The target was a DUF465 domain-containing protein from a Deltaproteobacteria bacterium: MSNWYNWEKELMERLAKEDEHFAELVKGHQALEEQLSRLSSQPYLRSEEEAEMRRLKREKLKLRDQIEEILRIRKNVVLPT

The starting binder was a 119-residue nanobody: QVQLVESGGGLVQAGGSLRLSCGASGTIDVILSMGWYRQASGKQRELVASIDLTGNPNYADSVKGRFTISRDNAKNTVYLQMNSLKPEDTAVYYCKAFILSRGIAQHYWGQGTQVTVSS

The predicted pose of the binder on its target:
């Protein structure tokens, strides 16, 4: 998990154990980060690879937004103490 | 909307091979994972194999070493190469995908394809 607050990480871990859909969202976000890391680690990129990286960064942000919306809703139902 | 279409099922003798294909079509931004489940008559649906965006596969123990999953991202297609088939592999095989479409990631299922392995 990249840039998450500690309380978000804790809630994400609980939700992933109990909700298969949420677990797959987090796993999908991690796979996107992994793919972006592999592309960025190449010594040089062709222009189509750079375009694919920009596209995947956009899609990762959309997936993060979906995860964050779920956390916002579930924070109101299950408050950490 | 997104549709998954399976092909490649059929009748085969024990010890034989089949290759299943599943193509995804519609509004697809990213296919986060694709995989195969199977359901034998009177049993629960079970995972056979899955593969994520990075190409990392996962297999049920019962098929390890016999089945190989792969994906072609350019064609939005997943394949299941099934070798050394046994009568207990007889089932309806379902394609499943987790797909980001218009900013929303959801699971999609195919209609299923019958695989029958005769002794």
């Amino acid at each position: 998990m990249s840039n998450w607050y500690n309380w978000e990480k804790e809630l994400m871990e609980r939700l992933a154990k109990e909700d298969e859909h949420f677990a797959e969202l987090v796993k999908g976000h991690q796979a996107l980060e992994e793919q972006l890391s592999r592309l960025s680690s190449q010594p040089y990129l062709r222009s189509e690879e750079e375009a694919e990286m920009r596209r995947l960064k956009r899609e990762k942000l959309k997936l993060r937004d979906q995860i964050e919306e779920i956390l916002r809703i579930r924070k109101n139902v299950v408050l950490p103490t | 909307q997104v549709q998954l279409v399976e092909s490649g099922g059929g009748l085969v003798q024990a010890g034989g091979s089949l290759r299943l294909s599943c193509g995804a079509s519609g509004t697809i931004d990213v296919i986060l994972s694709m995989g195969w489940y199977r359901q034998a008559s009177g049993k629960q649906r079970e995972l056979v194999a899955s593969i994520d965006l990075t190409g990392n596969p996962n297999y049920a123990d019962s098929v390890k070493g016999r089945f190989t999953i792969s994906r072609d991202n350019a064609k939005n297609t997943v394949y299941l190469q099934m070798n050394s088939l046994k009568p207990e592999d007889t089932a309806v095989y379902y394609c499943k995908a987790f797909i980001l479409s218009r900013g929303i990631a959801q699971h999609y299922w195919g209609q299923g394809t019958q695989v029958t392995v005769s002794s």

The site was a helical surface spanning target residues His21 to Arg38 and Arg55 to Gln66, where Leu25, Leu32, Leu56 and Leu63 lay among charged and polar side chains. All three CDR loops of the nanobody, numbered sequentially along its chain, reached it. Structures and changes in binding alike were computed, not measured. Each design was built on and compared with the best so far, called the reference, which was initially the starting nanobody.

## Design 1: positions 29 and 54

Asp29Gln + Thr54Arg ranked far worse, and no reliable complex was predicted. In the reference, Asp29 of CDR1 hydrogen-bonded through its backbone to target Arg55 and lay against target Glu59, despite their like charges. Thr54 of CDR2 rested on target Ala31, Glu34 and Gln35, with a backbone hydrogen bond to Arg38. An arginine there may have been repelled by Arg38, but the two replacements could not be separated.

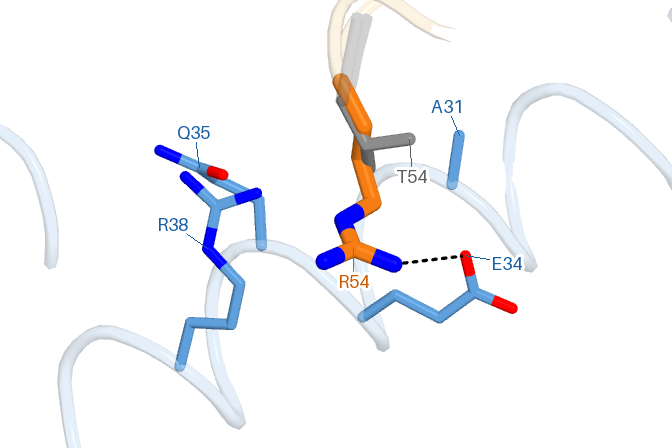
Thr54Arg beside target Ala31, Glu34, Gln35 and Arg38, with the old side chain gray, the new one orange and target residues blue. Here and below, any dashes link polar atoms that lie close in one sampled model; the text counts only contacts that most of the models share.

## Design 2: positions 52 and 54

Predicted binding was weaker with Asp52Gly + Thr54Asn. Glycine gave up the faint contact of Asp52 with target Ala31, and Asn54 only grazed target Glu34, losing threonine's packing and the bond to Arg38. Binder His107 gained a hydrogen bond to target Glu24, which apparently did not offset the loosening of CDR2.

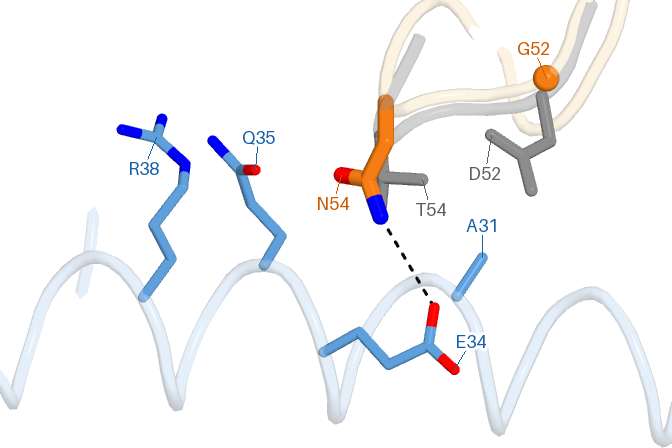
Thr54Asn and Asp52Gly with target Ala31, Glu34, Gln35 and Arg38.

## Design 3: positions 29 and 104

Asp29Tyr + Ile104Tyr ranked much lower and left the binder's placement uncertain. Ile104 in CDR3 had only brushed target Gln66, whereas Asp29 sat directly against Arg55 and Glu59. Crowding by a ring at position 29 was therefore plausible, though unproven.

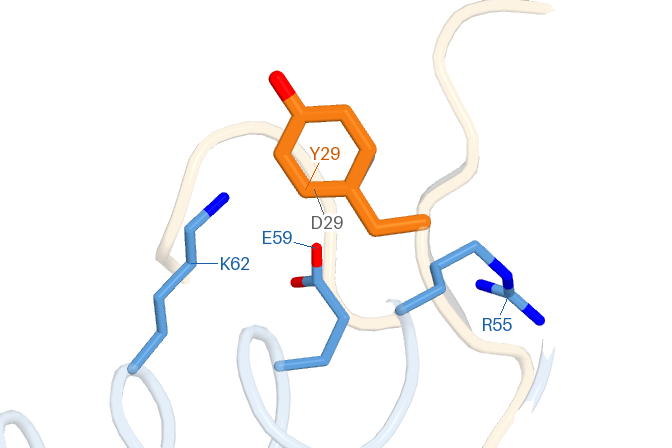
Asp29Tyr near target Arg55, Glu59 and Lys62.

## Design 4: positions 32 and 54

With Leu32His + Thr54Lys, predicted affinity was far lower, and no dependable structure of the complex emerged. The binder's Leu32, in CDR1, had nestled against target Gly28, Leu32 and Leu63, a nonpolar patch likely to suit histidine poorly. Lysine also brought positive charge toward target Arg38.

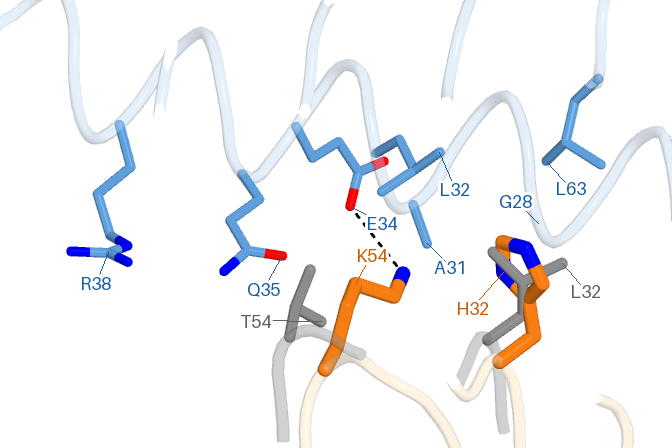
Leu32His and Thr54Lys with target Gly28, Ala31, Leu32, Glu34, Gln35, Arg38 and Leu63.

## Design 5: positions 54, 58 and 107

Thr54Tyr + Asn58Asp + His107Ser ranked better and became the reference. Tyr54 lay against target Glu34 and Arg38, whose long side chains can support an aromatic ring. In CDR3, Ser107 hydrogen-bonded to target Glu24, where histidine had simply rested, and binder Lys96 gained a salt bridge to the same glutamate. Position 58 made no lasting contact before or after. The gain could have come from either loop.

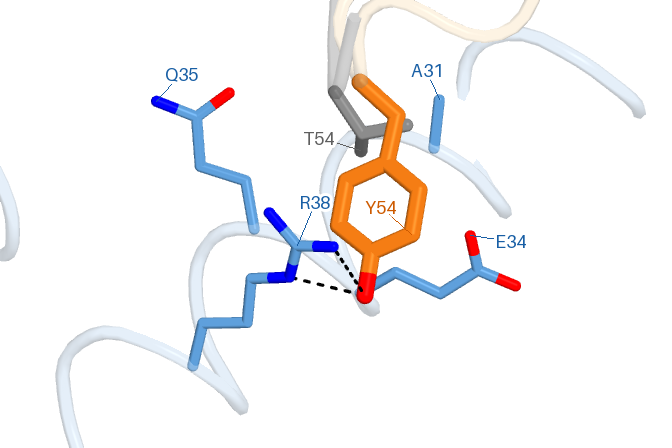
Thr54Tyr with target Ala31, Glu34, Gln35 and Arg38.

## Design 6: positions 53, 54 and 103

Leu53Val + Tyr54Trp + Gly103Asp gave much weaker predicted binding. Leu53 had covered target Ala31, Leu32 and Gln35, but the shorter valine reached only Ala31. Trp54 spread over target Ala31, Glu34, Gln35 and Arg38. Target Lys62 gained salt bridges to binder Asp103 and Asp29, and packing from Leu100. These additions did not explain the decline; lost cover of target Leu32 or strain in the loops may have outweighed them.

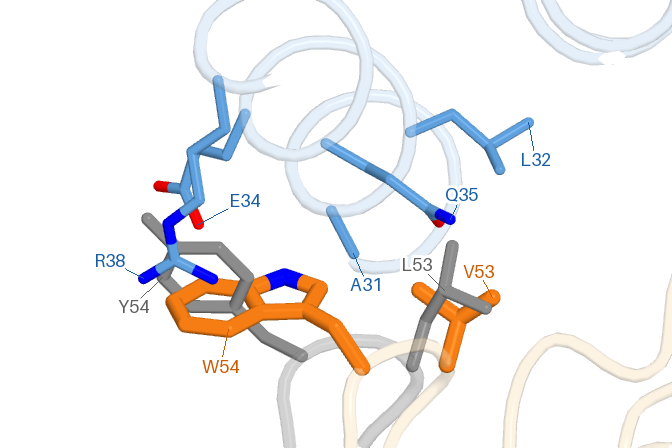
Tyr54Trp and Leu53Val with target Ala31, Leu32, Glu34, Gln35 and Arg38.

## Design 7: position 105

Ala105Gly ranked lower. This CDR3 position kept its backbone hydrogen bond to target Gln66, but nearby Ser107 lost its bond to target Glu24. Removing the methyl group may have loosened the loop in this setting.

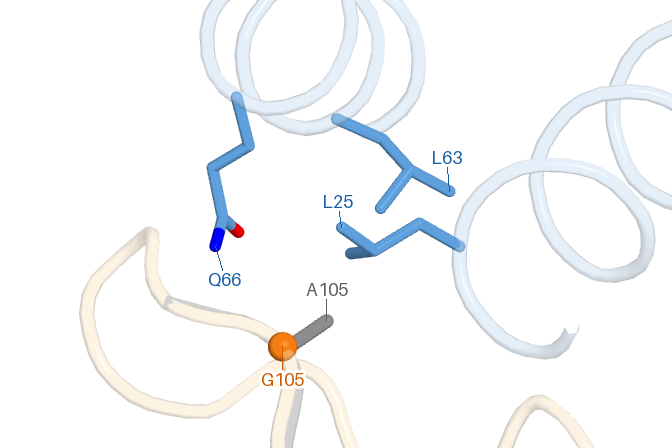
Ala105Gly near target Leu25, Leu63 and Gln66.

## Design 8: positions 53, 54 and 104

Predicted affinity fell sharply with Leu53Asp + Tyr54Phe + Ile104Asn, and the complex could not be modelled with confidence. Phenylalanine preserved the ring at position 54, and Ile104 had been peripheral. The likeliest cause was thus Asp53, which put a charge where leucine had met target Ala31 and Leu32.

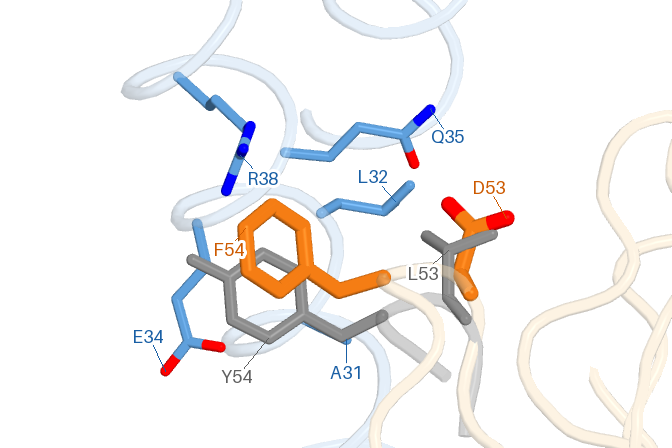
Tyr54Phe and Leu53Asp with target Ala31, Leu32, Glu34, Gln35 and Arg38.

## Design 9: positions 29, 54 and 100

Asp29Asn + Tyr54Asp + Leu100Glu ranked far below the reference, with no trustworthy binding arrangement. Tyr54 had leaned on target Glu34, and Leu100 of CDR3 on target Glu59, so both new acids risked repulsion. Asn29 removed a like charge near Glu59, but any benefit was hidden.

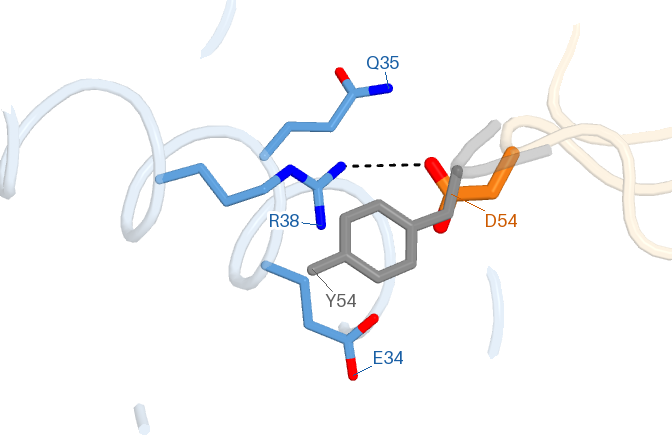
Tyr54Asp beside target Glu34, Gln35 and Arg38.

## Design 10: positions 53 and 105

For Leu53Met + Ala105His, predicted binding was much weaker and the docking uncertain. Methionine kept position 53 hydrophobic but changed its shape against target Leu32. The backbone of Ala105 had come close enough to bond to target Gln66, perhaps leaving little room for a histidine ring.

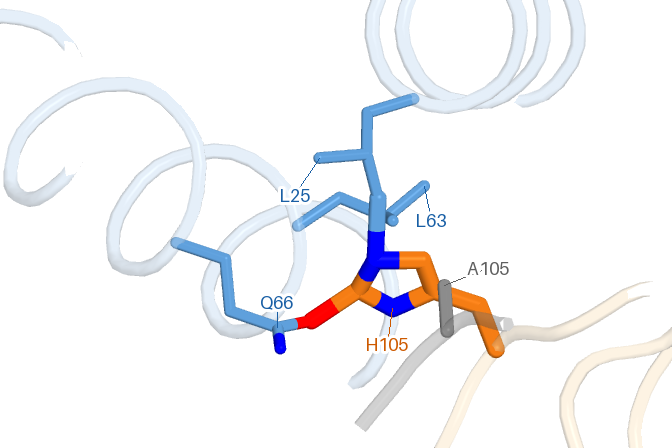
Ala105His near target Leu25, Leu63 and Gln66.

## Design 11: positions 100 and 105

Leu100Phe + Ala105Gly ranked higher and was adopted as the reference. Where leucine had touched target Glu59, Phe100 settled against Lys62 and Leu63. The backbone of Gly105 now bonded to target His21 as well as Gln66. Elsewhere, binder Leu32 lost contact with target Leu32, and binder Leu53 with target Ala31. Because Ala105Gly alone had ranked lower, the gain appeared to depend on phenylalanine, whose broad face suited a leucine and the hydrocarbon stem of a lysine.

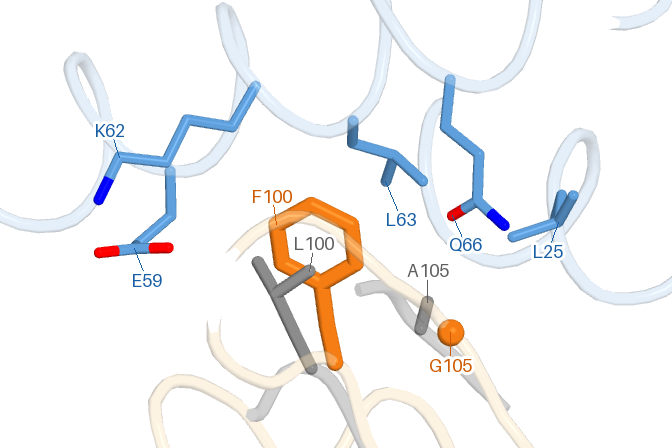
Ala105Gly and Leu100Phe with target Leu25, Glu59, Lys62, Leu63 and Gln66.

## Design 12: positions 53 and 107

Leu53Pro + Ser107Lys had far lower predicted affinity. Position 53 moved from target Leu32 to Lys27 and Gly28, and Lys107 lost serine's bond to target Glu24 without forming a salt bridge. Binder Asp52 left target Ala31 and Glu34 to pair with Lys27, binder Ser33 bonded to Glu24, and Tyr54 came away from Arg38. The nanobody seemed to have slid along the helix, possibly because proline reshaped CDR2.

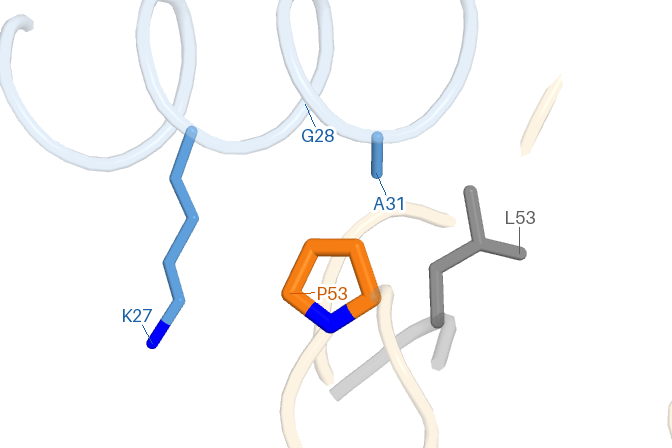
Leu53Pro with target Lys27, Gly28 and Ala31, the old binder laid onto the new pose.

## Design 13: positions 98, 100 and 104

Phe98Val + Phe100Trp + Ile104Ser ranked much worse and yielded no convincing complex. Phe98 in CDR3 had spanned target His21, Glu24 and Leu25, a reach that valine probably could not match. Tryptophan may also have been too large against target Lys62 and Leu63, while Ser104 replaced only a marginal contact.

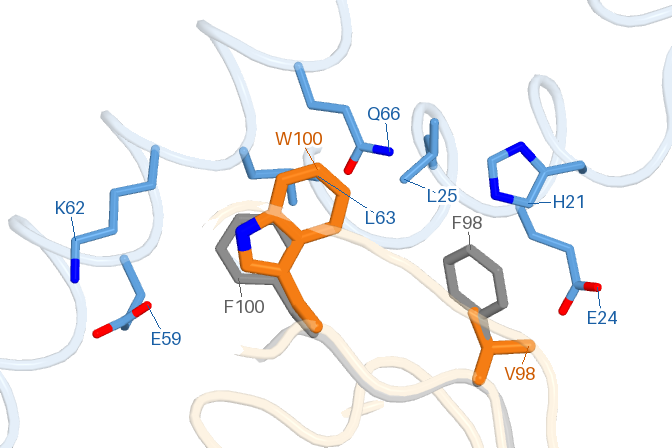
Phe100Trp and Phe98Val laid onto the earlier design's pose, with target His21, Glu24, Leu25, Glu59, Lys62, Leu63 and Gln66.

## Design 14: positions 103 and 107

Gly103Ser + Ser107Gly greatly weakened predicted binding, and the binder's position became unreliable. Gly107 lacked a hydroxyl to offer target Glu24. Gly103 had scarcely touched target Lys62 and Gln66, but it may have allowed a backbone turn that other residues disfavor.

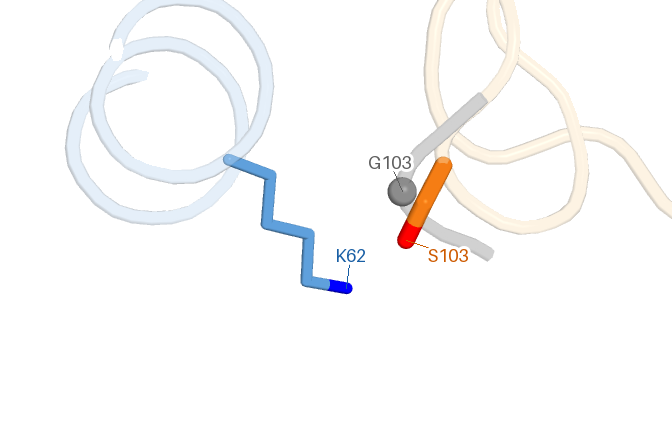
Gly103Ser near target Lys62.

## Design 15: positions 98 and 104

Phe98His + Ile104Arg ranked far lower, with no well-defined complex. Histidine kept a ring at position 98, but a smaller, more polar one, presumably less suited to target Leu25. Arg104 added positive charge near target Gln66 and may have contributed.

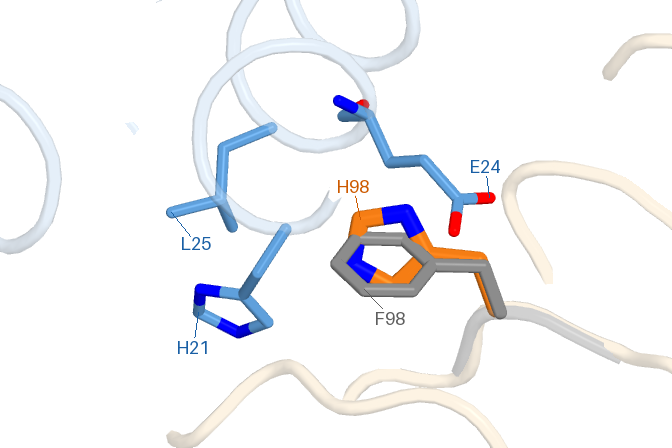
Phe98His laid onto the earlier design's pose, with target His21, Glu24 and Leu25.

## Design 16: position 57

Predicted binding was stronger with Pro57Thr, which became the reference. Neither residue at this CDR2 position held a contact with the target. However, neighboring Asn56 gained a hydrogen bond to target Glu34, and Val30 of CDR1 reached target Leu56. The effect was probably indirect, with the removal of proline's constraint letting the loops settle.

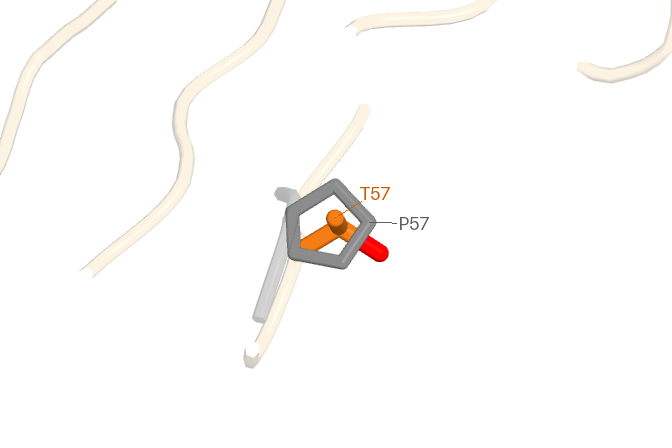
Pro57Thr, with no target residue close enough to be drawn.

## The resulting nanobody and its site

Design 16 was the best overall, ranking far better than the start with a confidently predicted interface. It carried Thr54Tyr + Pro57Thr + Asn58Asp + Leu100Phe + Ala105Gly + His107Ser.

Its sequence was: QVQLVESGGGLVQAGGSLRLSCGASGTIDVILSMGWYRQASGKQRELVASIDLYGNTDYADSVKGRFTISRDNAKNTVYLQMNSLKPEDTAVYYCKAFIFSRGIGQSYWGQGTQVTVSS

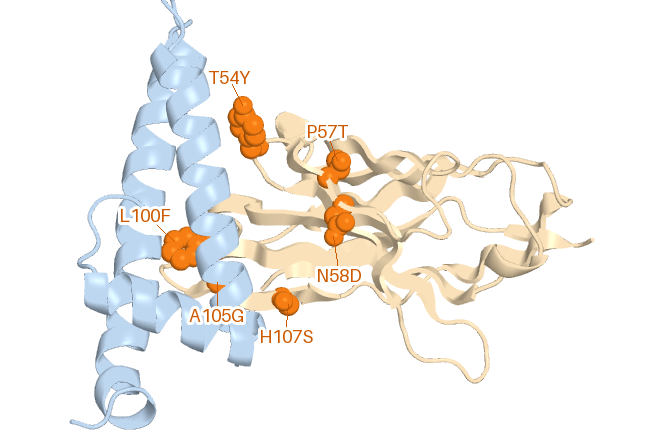
The whole final complex, with the target pale blue, the binder pale orange and side chains that differ from the start as orange spheres.

The predictions favored a hydrophobic core in which binder Val30, Leu32 and Leu53 covered target Leu56, Leu63 and Leu32, respectively. Aromatic rings flanked it: Phe98 on target His21, Glu24 and Leu25, Phe100 on Glu59, Lys62 and Leu63, and Tyr54 on Glu34 and Arg38. At the edges they favored polar partners, with binder Lys96 and Ser107 meeting target Glu24 and Asn56 meeting Glu34. Binder Asp29 bonded through its backbone to target Arg55, and Gly105, favored only alongside Phe100, did so to His21 and Gln66. Threonine was preferred to proline at position 57.

The predictions disfavored designs that replaced binder Asp29, Leu32, Leu53, Phe98, Gly103 or Ile104, or that put a charge at position 54 or 100 or histidine at 105. Since all these replacements came in combinations, they marked likely risks rather than separately established rules.